# Design review: a minibinder for a Pontibacter STAS/SEC14 domain-containing protein

Target sequence: MRTKTFEKVLDSEYVTIRHCPDERLLWNEWKGAIPSGKLRAAVRFASEYVAANNIELILADFSRMHAPSREDQVWIARTGARILQHSKLRKVANLTSSDIFGQIALETIYDIAAETPLPCEVRNFISEQSAAEWLYSKER

Starting binder: VRFDVDLDDPRLSPAGRRALRLFLARVFLQRYYGGDAAAMSPEDLARFRRQMKKFLGLTDDEVDAVLRQ

Predicted structure:
């Protein structure tokens, strides 16, 4: 993440979304117990931004976010996949904490999202360094 | 609720770790499925079993016990 210039494109109590245009990279940082309406709005915004700005790489940091409700997980999975299925997205690195329910929620979201073919590979990490190394690796 | 727990914490006895894992599975079932295994689809049941085994280290018998409660 050194030498990269980021612009904030959304900045709220619950989520900060940063864009590095040179790398076609979005860095999304999610925090706390996010109310359902605000969570869904932010997920839609981020998904639409990816599609509209030819984003290829996402670093999604959920390490400080509480796991959402099951209903929100289903909605996020289906809405996100629908918007992203024809995007330029290639890799999504998800940064999690040791919060077991958060890790399970993330796996559930991507299990459901797989109902729709996505153009990207998705990997989960606890280490930001490992996530960054994978995002910029030469593999696919 | 966040469950940032060390399931391998050496200060917990083996029985204590098992009890903690079972408790977390019951909390998960209640919170995300309303505690009603009979209302869960076959797909949800299969996902729940896989996830409790993967993330909480439960055996199939332990998962069955959680689902019966």
């Amino acid at each position: 993440m050194r030498t990269k210039t980021f612009e904030k494109v959304l900045d709220s109590e619950y989520v900060t979304i940063r864009h590095c245009p040179d790398e076609r990279l979005l860095w999304n940082e999610w925090k706390g117990a996010i109310p359902s309406g605000k969570l869904r709005a932010a997920v839609r915004f981020a998904s639409e931004y990816v599609a509209a700005n030819n984003i290829e790489l996402i670093l999604a940091d959920f390490s400080r976010m509480h796991a959402p409700s099951r209903e929100d997980q289903v909605w996020i999975a289906r809405t996100g996949a629908r918007i992203l299925q024809h995007s330029k997205l290639r890799k999504v690195a998800n940064l999690t904490s040791s919060d077991i329910f958060g890790q399970i929620a993330l796996e559930t979201i991507y299990d459901i999202a797989a109902e729709t073919p996505l153009p990207c590979e998705v990997r989960n990490f606890i280490s930001e360094q490992s996530a960054a190394e994978w995002l910029y690796s030469k593999e696919r | 609720v966040r469950f940032d727990v060390d399931l391998d914490d050496p200060r917990l006895s083996p029985a204590g770790r098992r009890a903690l894992r079972l408790f977390l599975a019951r909390v998960f079932l209640q919170r995300y499925y309303g505690g009603d295994a009979a209302a869960m689809s076959p797909e949800d049941l299969a996902r729940f079993r896989r996830q409790m085994k993967k993330f909480l280290g439960l055996t199939d018998d332990e998962v069955d016990a959680v689902l019966r409660q």

All structures and changes in binding described here are computed predictions, not measurements.

## 1. Y32F

With Y32F, computed binding goes up, and the mutant becomes the baseline. Tyr32, in the binder's first helix, rests against target Phe101. Phe32 keeps that contact and adds target Ala67, whose backbone also gains a hydrogen bond from binder Arg31. Losing the hydroxyl probably lets the ring settle better between these nonpolar side chains.

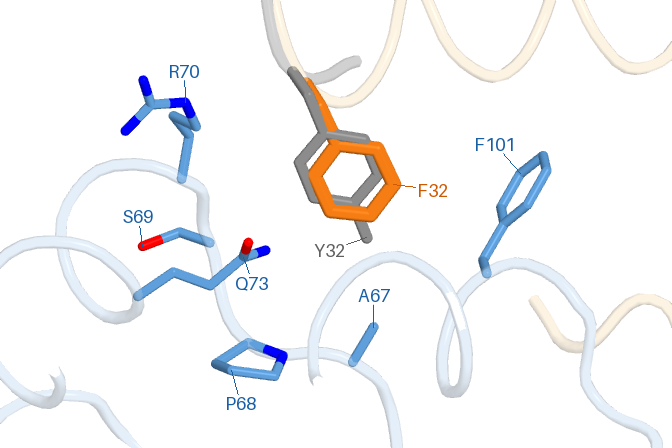
Y32F, with the old side chain in gray, the new one in orange and target residues, including Ala67 and Phe101, in blue. Throughout, dashed lines are the polar contacts of just the one model drawn; the text counts only contacts that most of the models share.

## 2. R31I/F32L

R31I/F32L sends computed binding down, so the baseline stays. The mutant has no reliable placement on the target, which leaves its contacts unknown. Isoleucine cannot make the side-chain hydrogen bond from binder Arg31 to target Ala67, and leucine lacks the ring that meets target Phe101; either loss could matter.

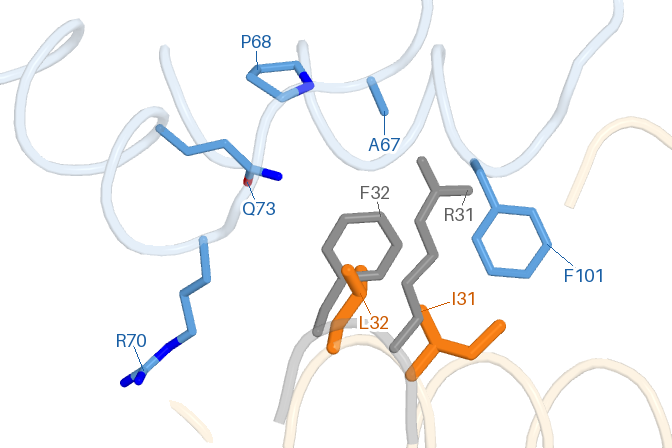
R31I/F32L near target Ala67, Arg70 and Phe101.

## 3. F32Y/Q51L

Computed binding goes down with F32Y/Q51L, and neither mutation is kept. The restored Tyr32 leaves target Ala67 and Phe101 for Ser69, Arg70 and a hydrogen bond to the Pro68 backbone. In the binder's second helix, Leu51 touches target Ile104 and Glu107 but cannot reproduce the glutamine's hydrogen bonds to Glu107 and Thr108. Both the shifted ring and the missing bonds may contribute.

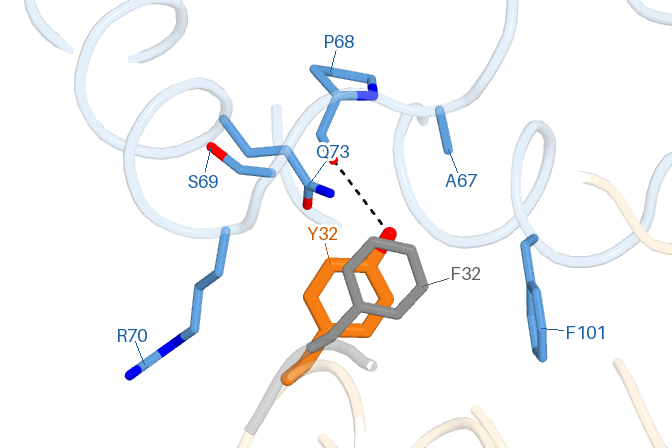
F32Y beside target Pro68, Ser69, Arg70 and Phe101.

## 4. R2N/Q51Y

R2N/Q51Y lowers computed binding and is set aside. In the baseline, binder loop residue Arg2 lies against target His66 and Asp99 and hydrogen-bonds to Ser97, while binder Gln51 bonds to target Glu107 and Thr108. Asparagine may be too short and tyrosine too bulky for these roles, but the mutant's position is too uncertain to tell.

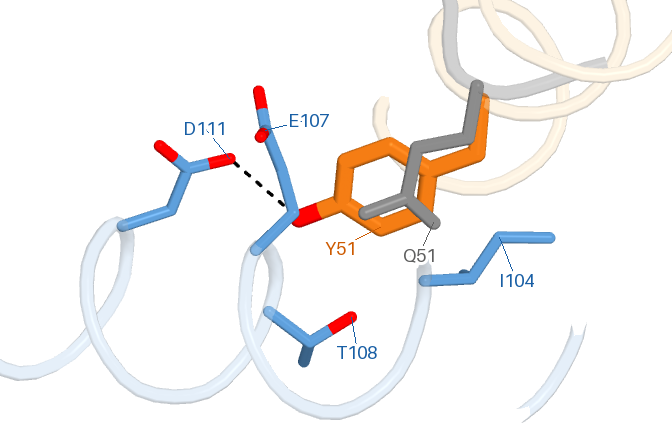
Q51Y with target Ile104, Glu107, Thr108 and Asp111.

## 5. R31H/D44Y

Under R31H/D44Y, computed binding goes down sharply, leaving the baseline in place. Binder Arg31 normally bonds to the backbone of target Ala67, and Asp44, in the binder's second helix, forms a salt bridge with target Arg70. Histidine has less reach and tyrosine has no negative charge, though no dependable complex emerges to show which matters.

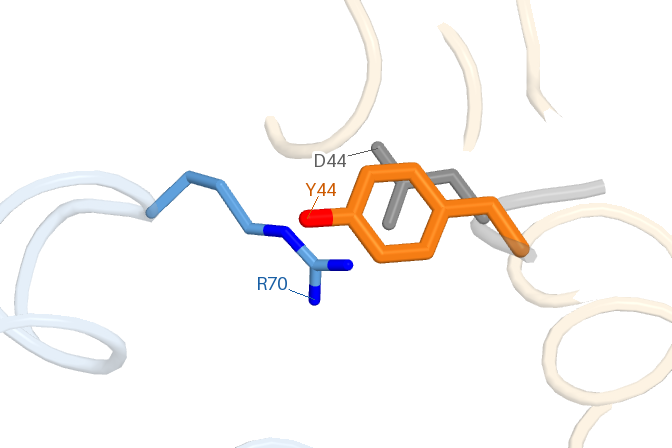
D44Y next to target Arg70.

## 6. F3H/F28Y

F3H/F28Y raises computed binding, and both mutations enter the baseline. In the binder's loop, His3 keeps the contact with target Phe101 and adds a backbone hydrogen bond to Asp99. On the first helix, Tyr28 meets target Phe101 and Ile104 just as phenylalanine does. Binder Arg2 loses its close contact with target His66. The added bond may explain the gain, but neither mutation is tested alone.

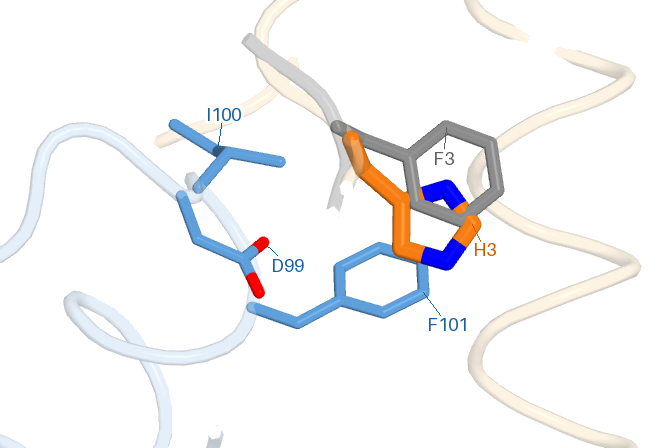
F3H alongside target Asp99, Ile100 and Phe101.

## 7. E43R/F55V

Computed binding drops steeply with E43R/F55V, which is discarded. Binder position 43 trades one like-charge neighbor for another, target Glu115 for Arg78. Val55, also on the second helix, still reaches target Ile100, Ile104 and Glu107 but loses Gln103. Despite some new contacts elsewhere, binder Arg31 loses its bond to target Ala67, and binder Arg50 its salt bridge to target Glu107. Valine may be too small to seat the helix as the ring does.

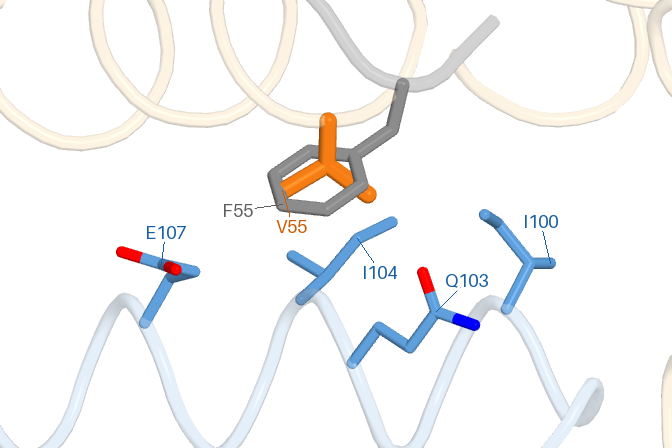
F55V against target Ile100, Gln103, Ile104 and Glu107.

## 8. R50Y/F55M

R50Y/F55M takes computed binding far down, and the baseline holds. The mutant's bound arrangement is unresolved. Tyrosine cannot replace the salt bridges from binder Arg50 to target Glu107 and Asp111, and flexible methionine may cover target Ile100 and Ile104 less well than a flat ring.

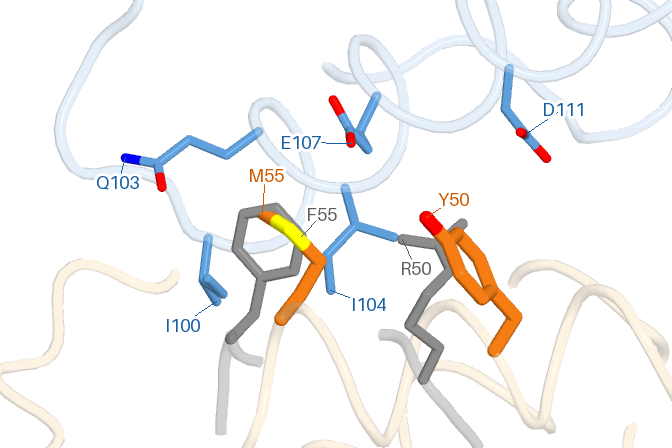
R50Y/F55M with target Ile100, Ile104, Glu107 and Asp111.

## 9. L24F/F32L

For L24F/F32L, computed binding goes down by a wide margin, so neither mutation carries forward. Phe24, on the binder's first helix, turns a glancing contact with target Phe101 into a fuller one. However, binder Leu32 leaves target Ala67 and Phe101 for Arg70, and binder Arg31 loses its hydrogen bond. A ring at position 24 apparently cannot stand in for one at 32.

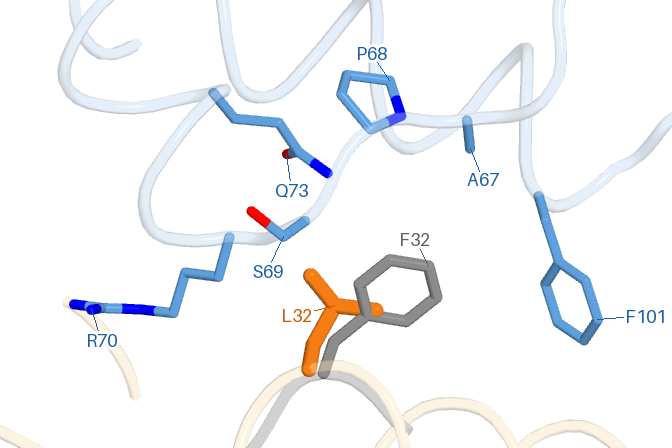
F32L among target Ala67, Arg70 and Phe101.

## 10. Y28L/F32L

Y28L/F32L brings a large fall in computed binding and is dropped. Binder Leu28 still touches target Phe101 and Ile104, while binder Leu32 exchanges target Ala67 and Phe101 for Ile104. Binder Tyr33 loses target Arg70, although binder Arg31 and Leu56 gain contacts. The two leucines probably fill this space less well than the two rings.

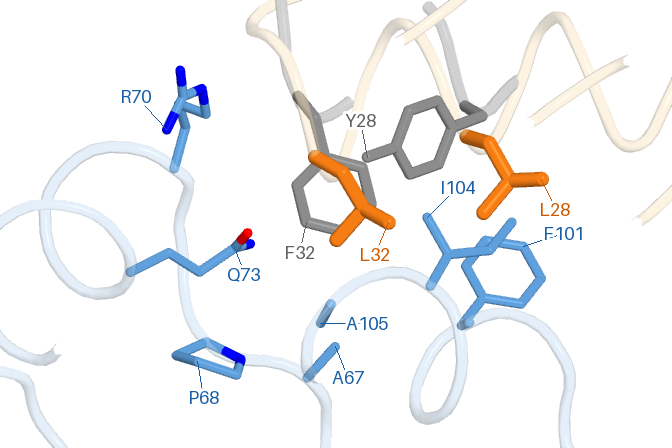
Y28L/F32L near target Ala67, Phe101 and Ile104.

## 11. F32L

With F32L alone, computed binding goes down sharply, and Phe32 stays. Leucine contacts target Arg70 in place of Ala67 and Phe101, and binder His3 also loses target Phe101. New contacts from binder Arg47 and Lys54 do not compensate. This mutation is costly by itself, suggesting that the site needs the ring's shape as well as its hydrophobicity.

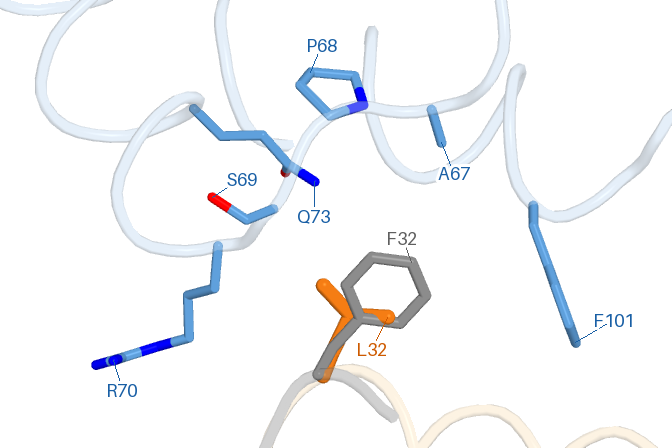
F32L with target Ala67, Ser69, Arg70 and Phe101.

## 12. R2A/L56P

R2A/L56P pulls computed binding far below the baseline and is not adopted. Binder Arg2 only grazes target His66, Ser98 and Asp99, as binder Leu56 does target Ile100, so the old contacts explain little. The mutant cannot be placed reliably. Proline may disrupt the second helix, since it lacks a backbone hydrogen-bond donor.

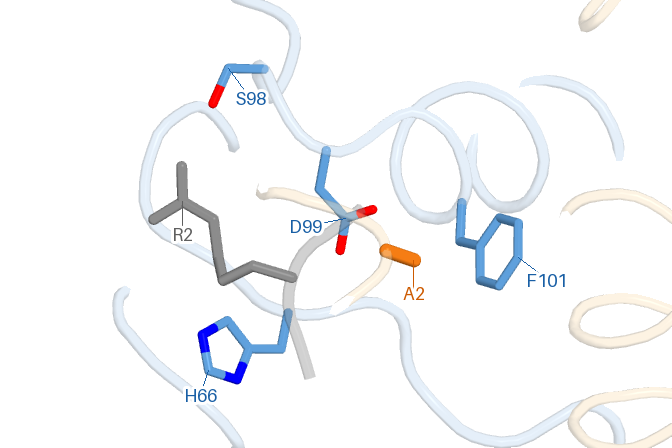
R2A, with the mutant laid onto the baseline's pose, near target His66, Ser98 and Asp99.

## 13. F32Y/K54D

Computed binding goes down heavily with F32Y/K54D, and the baseline is unchanged. Binder Tyr32 keeps target Phe101 but trades Ala67 for Arg70, and binder Arg31 loses its hydrogen bond. On the second helix, Asp54 finds no steady partner, whereas lysine forms a salt bridge with target Glu107. Reversing the charge near an acidic surface plausibly adds to the cost of tyrosine.

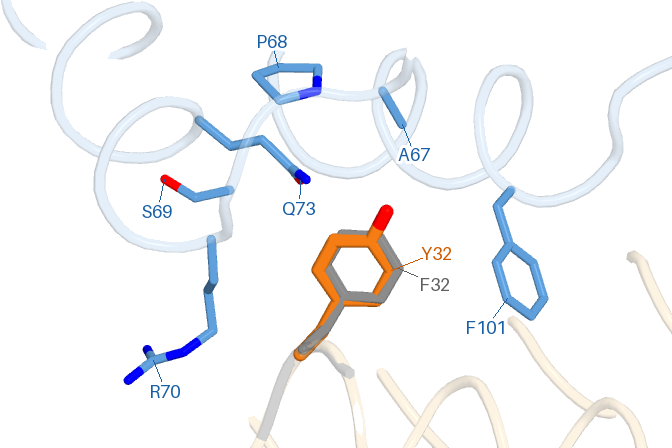
F32Y beside target Ala67, Arg70 and Phe101.

## 14. F55Y/L56F

With F55Y/L56F, computed binding goes up, making this the new baseline. Binder Tyr55 preserves the contacts with target Ile100, Gln103, Ile104 and Glu107. Where binder Leu56 only brushes target Ile100, phenylalanine lies against Ile100, Phe101 and Ile104. Fuller coverage of this hydrophobic patch is a likely explanation, though the two mutations' shares cannot be separated.

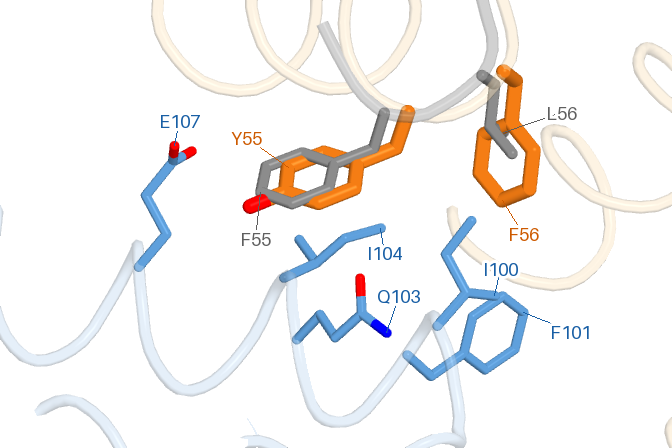
F55Y/L56F against target Ile100, Phe101, Gln103, Ile104 and Glu107.

## 15. D6N/D44W

D6N/D44W moves computed binding up, and both mutations are kept. Binder loop position 6 has no steady target contact before or after. Binder Trp44 gives up the aspartate's salt bridge and spreads across target Arg70, Val74, Thr108 and Ile112. Binder Leu7 now reaches target Ile100, and binder Phe32 gains a backbone hydrogen bond to target Arg70. Burying the broad indole may be worth more than the charge pair, although Asn6 could contribute indirectly.

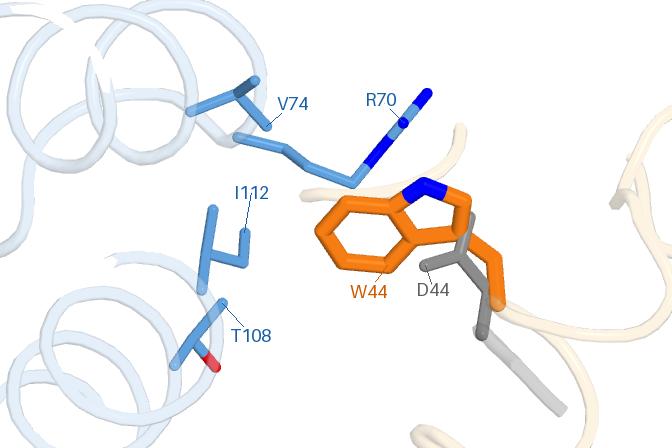
D44W with target Arg70, Val74, Thr108 and Ile112.

## 16. R50Q/Y55M

R50Q/Y55M drives computed binding steeply down and is rejected. In the baseline, binder Arg50 pairs with target Asp111, and binder Tyr55 now hydrogen-bonds to target Glu107 in addition to its ring contacts. The mutant gives no trustworthy arrangement. As with R50Y/F55M, a charge and a ring disappear together, so either could be responsible.

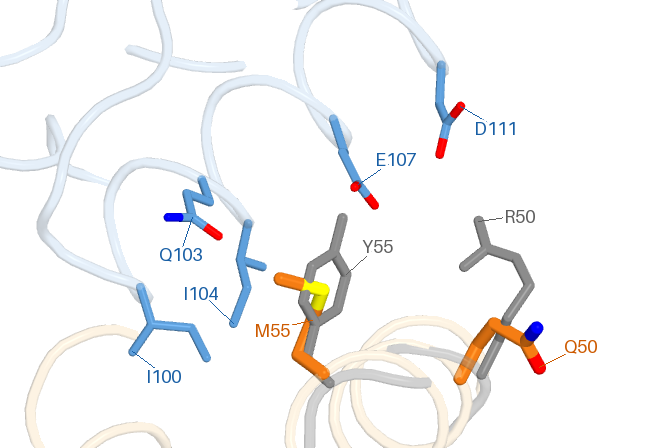
R50Q/Y55M near target Ile100, Ile104, Glu107 and Asp111.

## 17. R47A/F56I

Computed binding goes far down with R47A/F56I, so the baseline stands. Binder Ala47 loses the arginine's salt bridge to target Asp111. Binder Ile56 only skims target Ile100 and no longer reaches Phe101 or Ile104, and binder Tyr55 also loses target Ile100. The lost charge pair and the thinner packing may both count.

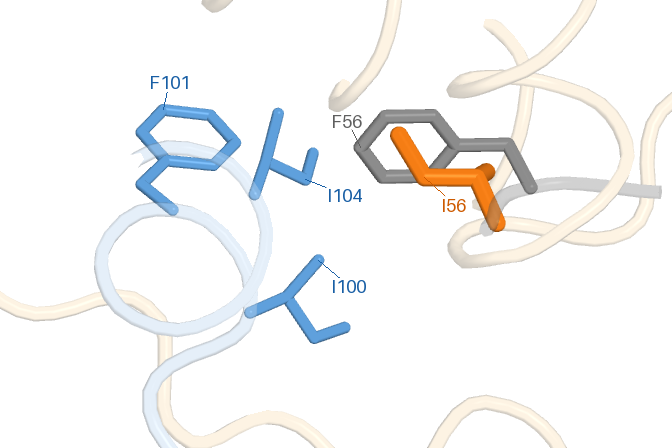
F56I beside target Ile100, Phe101 and Ile104.

## The final design and what the target favors

The best design is mutant 15, which carries F3H/D6N/F28Y/Y32F/D44W/F55Y/L56F. Its computed binding is far above that of the start, and its interface is predicted with confidence.

Final binder: VRHDVNLDDPRLSPAGRRALRLFLARVYLQRFYGGDAAAMSPEWLARFRRQMKKYFGLTDDEVDAVLRQ

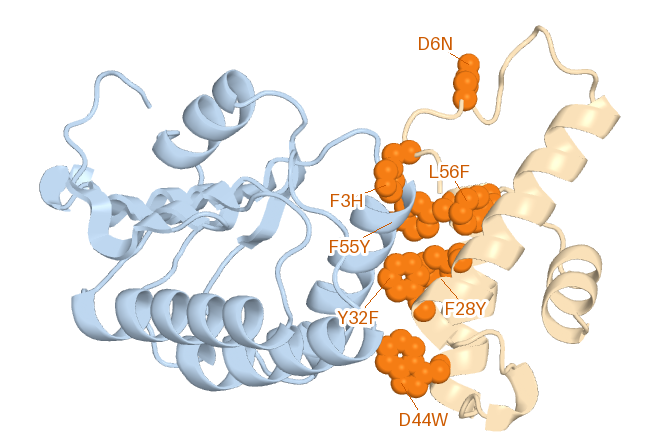
The whole final complex, with the target in pale blue, the binder in pale orange and side chains that differ from the start as orange spheres.

The predictions favor aromatic coverage of the target's hydrophobic patch at Ile100, Phe101 and Ile104, supplied by binder Tyr28, Phe32, Tyr55 and Phe56 with help from Leu7 and Val27. The evidence is clearest at position 32, where single mutations put phenylalanine above tyrosine and far above leucine. Paired mutations support phenylalanine or tyrosine at 28 and 55, phenylalanine at 56, and tryptophan at 44, which spans a second patch around target Val74 and Ile112.

Around these rings, the predictions favor keeping the polar partners. Binder Arg47, Arg50 and Lys54 offer positive charge to target Glu107 and Asp111. Binder Gln51 hydrogen-bonds to target Glu107 and Thr108, and binder Arg31 to the backbone of target Ala67. Every mutant that replaces one of these lowers computed binding, though always alongside a second mutation.

The predictions argue against swapping the interface rings for aliphatic side chains, removing or reversing those positive charges, and placing proline at binder position 56. Extra rings are no general remedy: mutants with Phe24, Tyr44, Tyr50 or Tyr51 in the binder all fare worse in the pairings tried. The favored design puts its rings over nonpolar target surface and keeps basic and hydrogen-bonding side chains opposite the acidic residues.